User: What chemical problem does this site on archaeal Gar1, a component of the H/ACA RNA-protein complex, pose for a nanobody?

Target sequence: MNSHKRIRLLGAIQEIAFDGKYVVRATFAPNIGMSVLDNRKRVIGRVKRVFGPVNTPFVSIEPVDNYRLPDVVGKQVYVEGVDEHAKTKRRNG

Starting nanobody: QVQLVESGGGLVQAGGSLRLSCVVSGSVSIVLVAGWYRQAPGKQRELVAAITLLGKTKYVDSVKGRFTISKDNAKKTVYLQMNSLKPEDTADYFCNLILVDNVDNGVWGQGTQVTVSS

Computed backbone of the complex, before any changes:
């Protein structure tokens, strides 16, 4: 189903990097380019890089233009995207 | 290119305080570890303090309770607050960053001298 989108807790923003990207301590490794949402389901950025331990990766997020929140460190964020399993469901199996 | 410039060193009497700054310039994003090292004459360079991406800090035993590492990513600056200074703290102090883009080599500054008189 190509319109199926899932919202999943990614983790908390750990810090704002030197170039303004958000760095999240995540509970899983998202795909590059997935939309990142705040707790009100607003898109706040996109996944740029995934690095670190397999089970608790760090994820850098490129913020959307004009998104500036005070006190973002510690806020929980979510990913929204087409699950890779959605592509697998289209391949009978 | 990434460059580190340390400042804030100088001559201080025992019991005094100094704050070292490490200003980062150039194309830098994610710092995995920021650290301060020192080297006294005739001694090997030693880690003084480090702060990780997770915010975990580590200190050599001789400075615990007296020194505090911190960073301000908006100002691209890493700090070392040095309180209750002792003559044995006399050394060149160096800033080091381990970057996500280059974990093997890191980046070093040129150092700033701290001299603690009795």
């Amino acid at each position: 189903m190509n319109s199926h989108k899932r919202i999943r807790l990614l983790g908390a923003i750990q810090e704002i990097a030197f170039d303004g990207k958000y760095v999240v301590r995540a509970t899983f490794a998202p795909n590059i380019g997935m939309s990142v949402l705040d707790n009100r389901k607003r898109v706040i950025g996109r996944v740029k890089r995934v690095f670190g331990p397999v089970n608790t990766p760090f994820v850098s997020i490129e913020p959307v233009d004009n998104y500036r929140l005070p006190d973002v460190v510690g806020k929980q964020v979510y990913v929204e995207g087409v699950d890779e399993h959605a592509k697998t469901k289209r391949r009978n199996g | 290119q990434v460059q580190l410039v340390e400042s804030g060193g100088g001559l201080v009497q025992a019991g005094g305080s100094l704050r070292l700054s490490c200003v980062v310039s150039g194309s830098v994003s994610i710092v995995l570890v920021a650290g301060w090292y020192r080297q006294a004459p005739g001694k090997q360079r030693e880690l003084v303090a480090a702060i990780t991406l997770l915010g975990k800090t580590k200190y050599v035993d001789s400075v615990k309770g007296r020194f505090t590492i911190s960073k301000d990513n908006a100002k691209k600056t890493v700090y070392l607050q040095m309180n209750s200074l002792k003559p044995e703290d006399t050394a060149d102090y160096f800033c080091n960053l381990i970057l996500v883009d280059n974990v093997d080599n890191g980046v070093w500054g040129q150092g700033t001298q701290v001299t603690v008189s009795s």

Model: The site mixes water-avoiding and charged groups, mostly on strands. A binder has to cover target F18, V23, F51 and F58 while accommodating acidic E15 and D19 and basic R25 and R49. All structures and binding effects discussed here are predicted, not measured. Numbering runs sequentially along each chain, with no antibody scheme.

User: What does V31A do in the nanobody's CDR1?

Model: It scores below the starting design. V31 rests against target F18, and with alanine no reliable binding arrangement emerges. Losing two methyl groups probably leaves the ring less well covered.

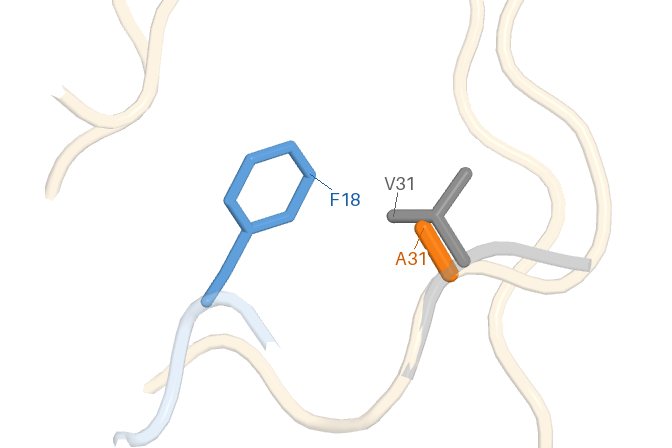
V31A beside target F18, with the old side chain gray, the new one orange and target residues blue. These views use one predicted model apiece and draw its polar contacts as dashes; the text counts only contacts that most of the models share.

User: And V100I, in CDR3?

Model: Predicted affinity is essentially unchanged. Both residues lie against target R49 and F51, so the added carbon finds no new partner. The starting design remains the running best.

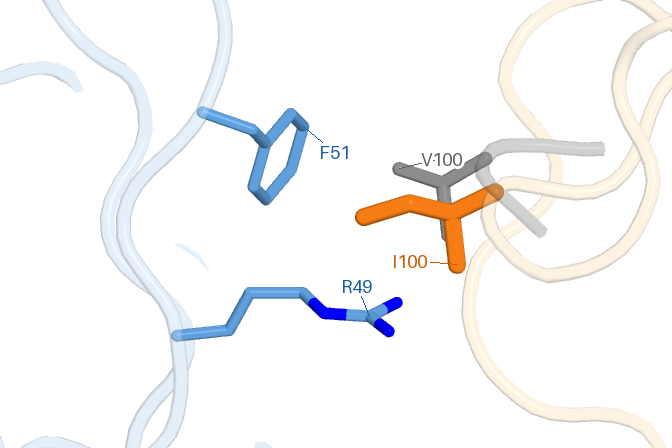
V100I with target R49 and F51.

User: What about L32V in CDR1 with L54Q in CDR2?

Model: Predicted affinity decreases. Originally, L32 touches target F51, while L54 lies against target R25 and F58 and hydrogen-bonds through its backbone to Q14. The variant's placement is uncertain. Shorter reach at 32 or added polarity at 54 could be responsible.

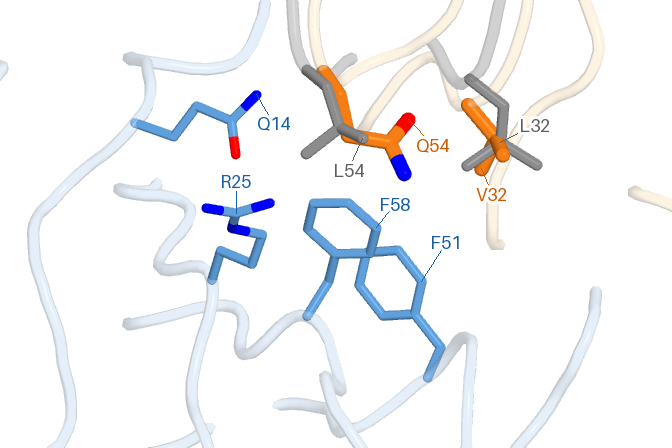
L32V and L54Q with target Q14, R25, F51 and F58.

User: How does V28I with L54P fare?

Model: This pair scores below the running best, with no dependable model of the complex. Isoleucine enlarges a CDR1 residue that meets target F18. Proline restricts the backbone and removes its NH, which might disturb the hydrogen bond to target Q14, but the two effects can't be separated.

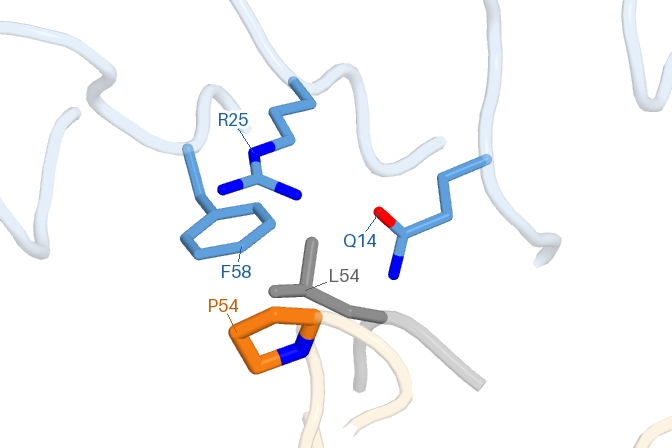
L54P with target Q14, R25 and F58.

User: Suppose CDR2 takes L53N and L54W?

Model: Predicted affinity decreases sharply, and the docking is unresolved. L53 normally nestles among target E15, V23, F51 and F58. Asparagine's amide seems ill suited to that largely greasy patch, and tryptophan next door may be too bulky.

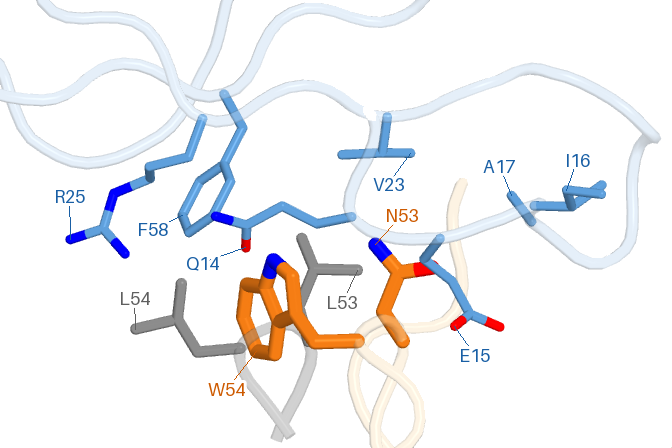
L53N and L54W with target Q14, E15, I16, A17, V23, R25 and F58.

User: What happens with T57I in CDR2 plus V100L?

Model: The variant scores above the starting design and becomes the running best. Position 57 has no lasting contact with the target before or after. L100 keeps valine's partners, target R49 and F51. Leucine branches farther from the backbone and may fit them better, though this pair doesn't isolate its contribution.

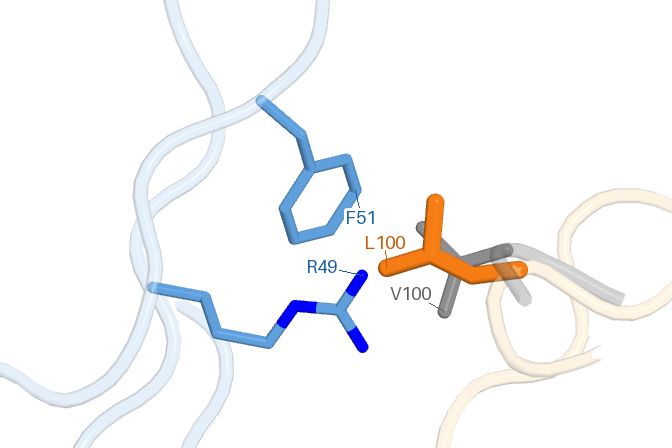
V100L with target R49 and F51.

User: Building on that, what about V28M and I30N in CDR1?

Model: Together they score far below the running best, and no trustworthy complex is predicted. V28 sits against target F18, and I30 against target V23 and F51. Methionine is longer and more flexible than valine, while asparagine would bring a polar group to a surface offering it little hydrogen bonding.

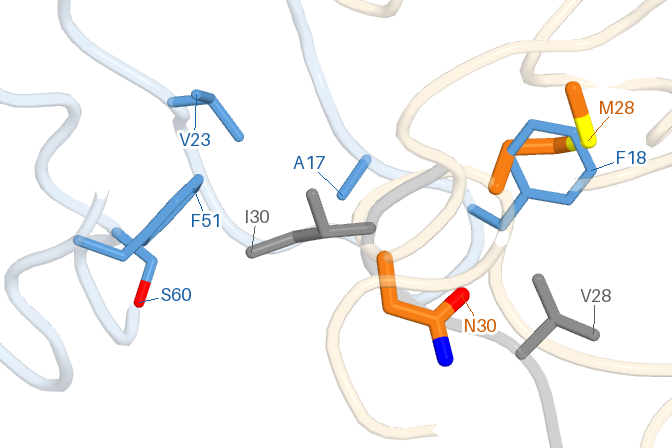
V28M and I30N, overlaid on the earlier design's pose, with target A17, F18, V23, F51 and S60.

User: Does T52L in CDR2 change anything?

Model: It scores about level with the running best, which stays as it is. Neither threonine nor leucine consistently reaches the target, so the extra hydrophobic surface apparently has nothing there to cover.

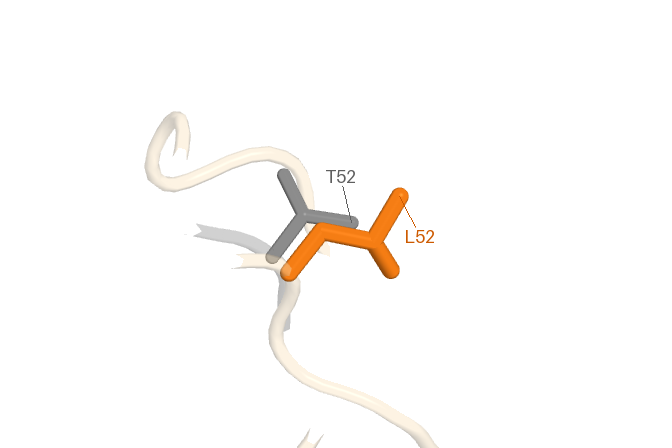
T52L, with no target residue near enough to draw.

User: And I30T together with G55Y in CDR2?

Model: There is a large decrease in predicted affinity, and the binding geometry becomes uncertain. Threonine is smaller and more polar than the isoleucine covering target V23 and F51. Tyrosine replaces a glycine that only grazes target Q14. Either could matter, though both variants with a polar residue at 30 fare badly.

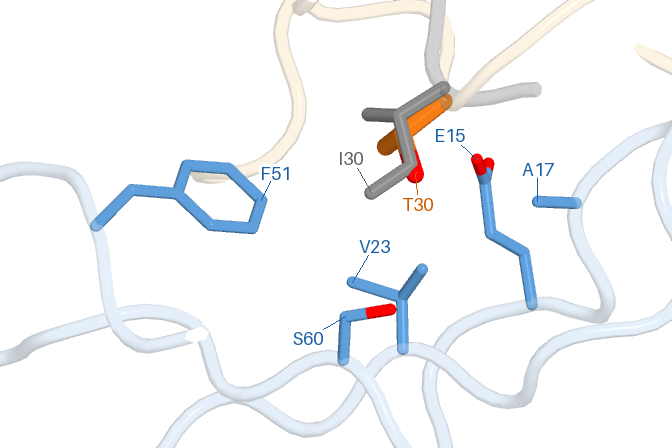
I30T with target E15, A17, V23, F51 and S60.

User: What comes of L54R with L100A?

Model: This variant scores well below the running best and has no reliable placement. Arginine would put a positive charge where leucine meets target R25 and F58, and alanine would give up much of the side chain touching target R49 and F51. Repulsion and lost packing are both plausible.

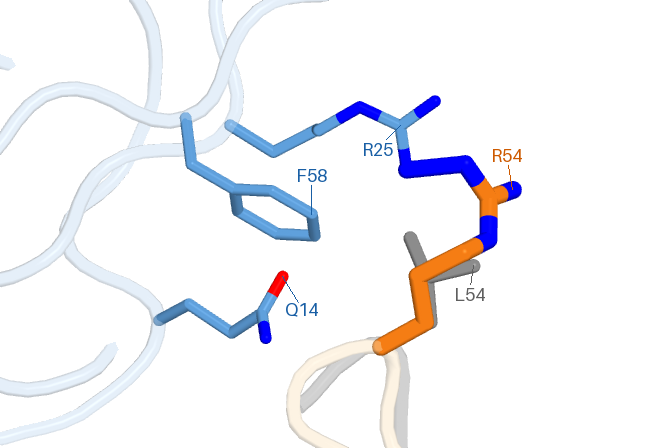
L54R with target Q14, R25 and F58.

User: How about L54A and K56G, both in CDR2?

Model: Predicted affinity increases, making this the running best. A54 only brushes target R25 and F58, and the backbone hydrogen bond to target Q14 now comes from binder L53. Position 56 has no stable target contact as lysine or glycine. A smaller side chain and a more flexible backbone may let the loop settle differently, but neither mutation earns the credit alone.

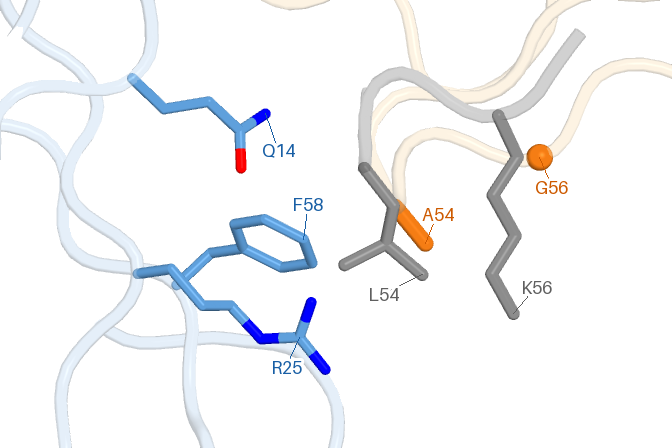
L54A and K56G with target Q14, R25 and F58.

User: What if S29D in CDR1 accompanies L100V?

Model: Predicted affinity decreases steeply. S29 makes a backbone-to-backbone hydrogen bond with target F18, and also touches and hydrogen-bonds to target D19. Aspartate loses those bonds and sets its negative charge near D19, although it forms a salt bridge with target R49. V100 still touches R49 but no longer meets target F51.

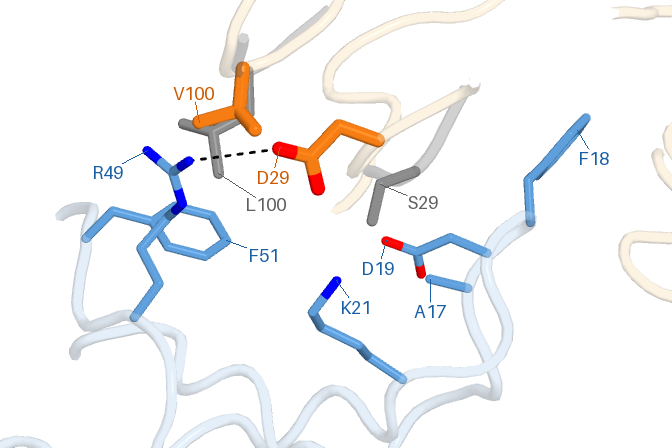
S29D and L100V with target A17, F18, D19, K21, R49 and F51.

User: And S29D alone?

Model: It scores below the running best, though by less than the pair. The salt bridge to target R49 again appears, and seemingly cannot repay the lost hydrogen bonds and the repulsion from target D19. The milder decline suggests that leucine beats valine at 100, at least alongside D29.

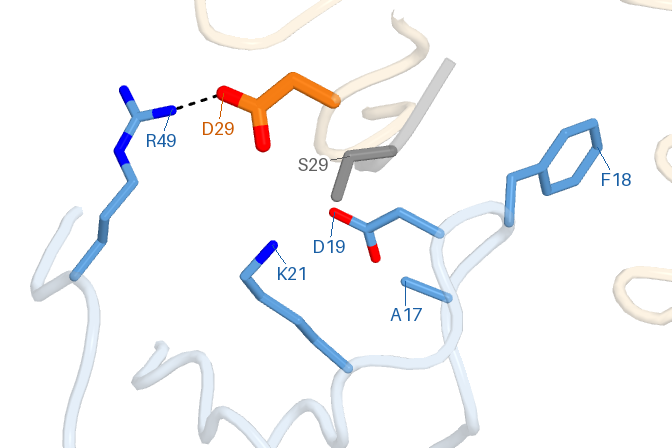
S29D with target A17, F18, D19, K21 and R49.

User: What do V28F and A54V do?

Model: They score far below the running best, leaving the complex poorly defined. Phenylalanine may crowd the spot where V28 meets target F18, and branched valine may hinder the loop where alanine skims target R25 and F58. Which matters more is unknown.

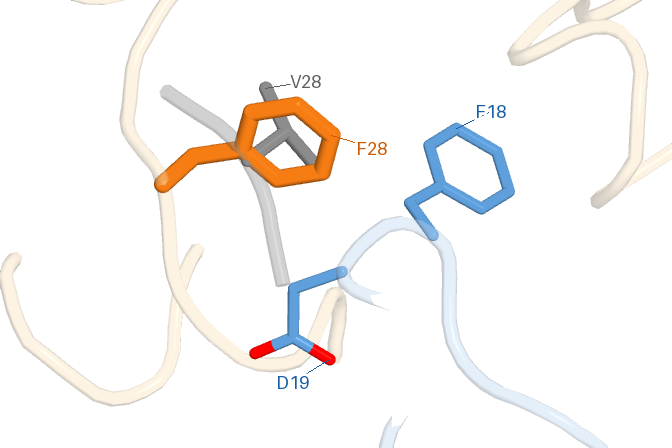
V28F with target F18 and D19.

User: How does CDR1 respond to S29M with I30W?

Model: Predicted affinity decreases greatly, with no convincing bound structure. Methionine lacks serine's hydroxyl for hydrogen bonding near target D19. Tryptophan is hydrophobic, but may be too large for isoleucine's place against target V23 and F51.

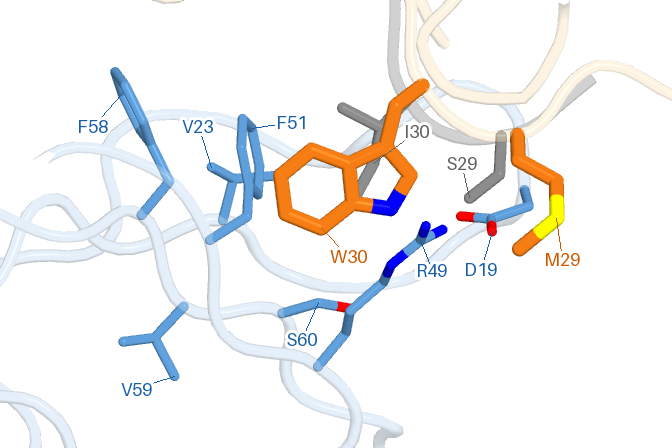
S29M and I30W with target D19, V23, R49, F51, F58, V59 and S60.

User: What about G55F in CDR2?

Model: It scores above the running best and takes its place. Neither glycine nor phenylalanine holds a contact with the target here, but binder A54 gains a backbone hydrogen bond to target R25. The benefit may therefore be indirect, through the shape of the loop. It also suggests I30T hurt the earlier G55Y variant, although the ring and its neighbours differed there.

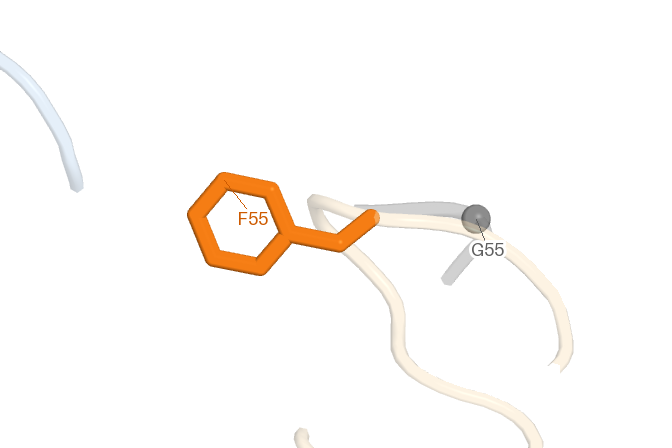
G55F, with no target residue near enough to draw.

User: Which design is best overall?

Model: The one carrying L54A, G55F, K56G, T57I and V100L. It scores far above the start, and its interface is predicted with confidence.

Final nanobody: QVQLVESGGGLVQAGGSLRLSCVVSGSVSIVLVAGWYRQAPGKQRELVAAITLAFGIKYVDSVKGRFTISKDNAKKTVYLQMNSLKPEDTADYFCNLILLDNVDNGVWGQGTQVTVSS

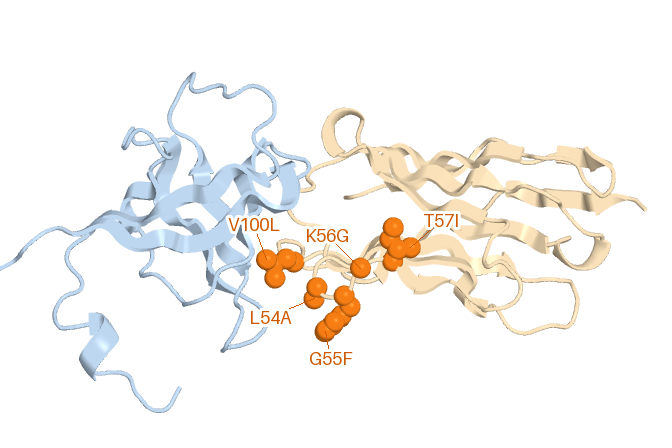
The final complex, with the target pale blue, the binder pale orange and side chains differing from the start as orange spheres.

User: So what does this target want from a binder?

Model: The predictions favor medium-sized aliphatic side chains on its hydrophobic patches. Binder V28 and V31 surround target F18, together with framework V24, N73 and K76. Binder I30, L32, L53 and L100 meet target F51, with I30 and L53 also covering V23.

Polar contacts complete the interface. Binder S29 hydrogen-bonds to target F18 and D19, and binder N73 to target E15 and I16. Binder K71 pairs with target E15, and binder D101 with target R49, though neither salt bridge is tested by mutation. In CDR2, the predictions favor small A54 followed by F55 and G56, with the backbone at 53 and 54 engaging target Q14 and R25.

They argue against alanine at 31 and negative charge at 29. More tentatively, since these changes come only in pairs, they disfavor polar residues at 30 or 53, large aromatics at 28 or 30, and positive charge at 54 beside target R25.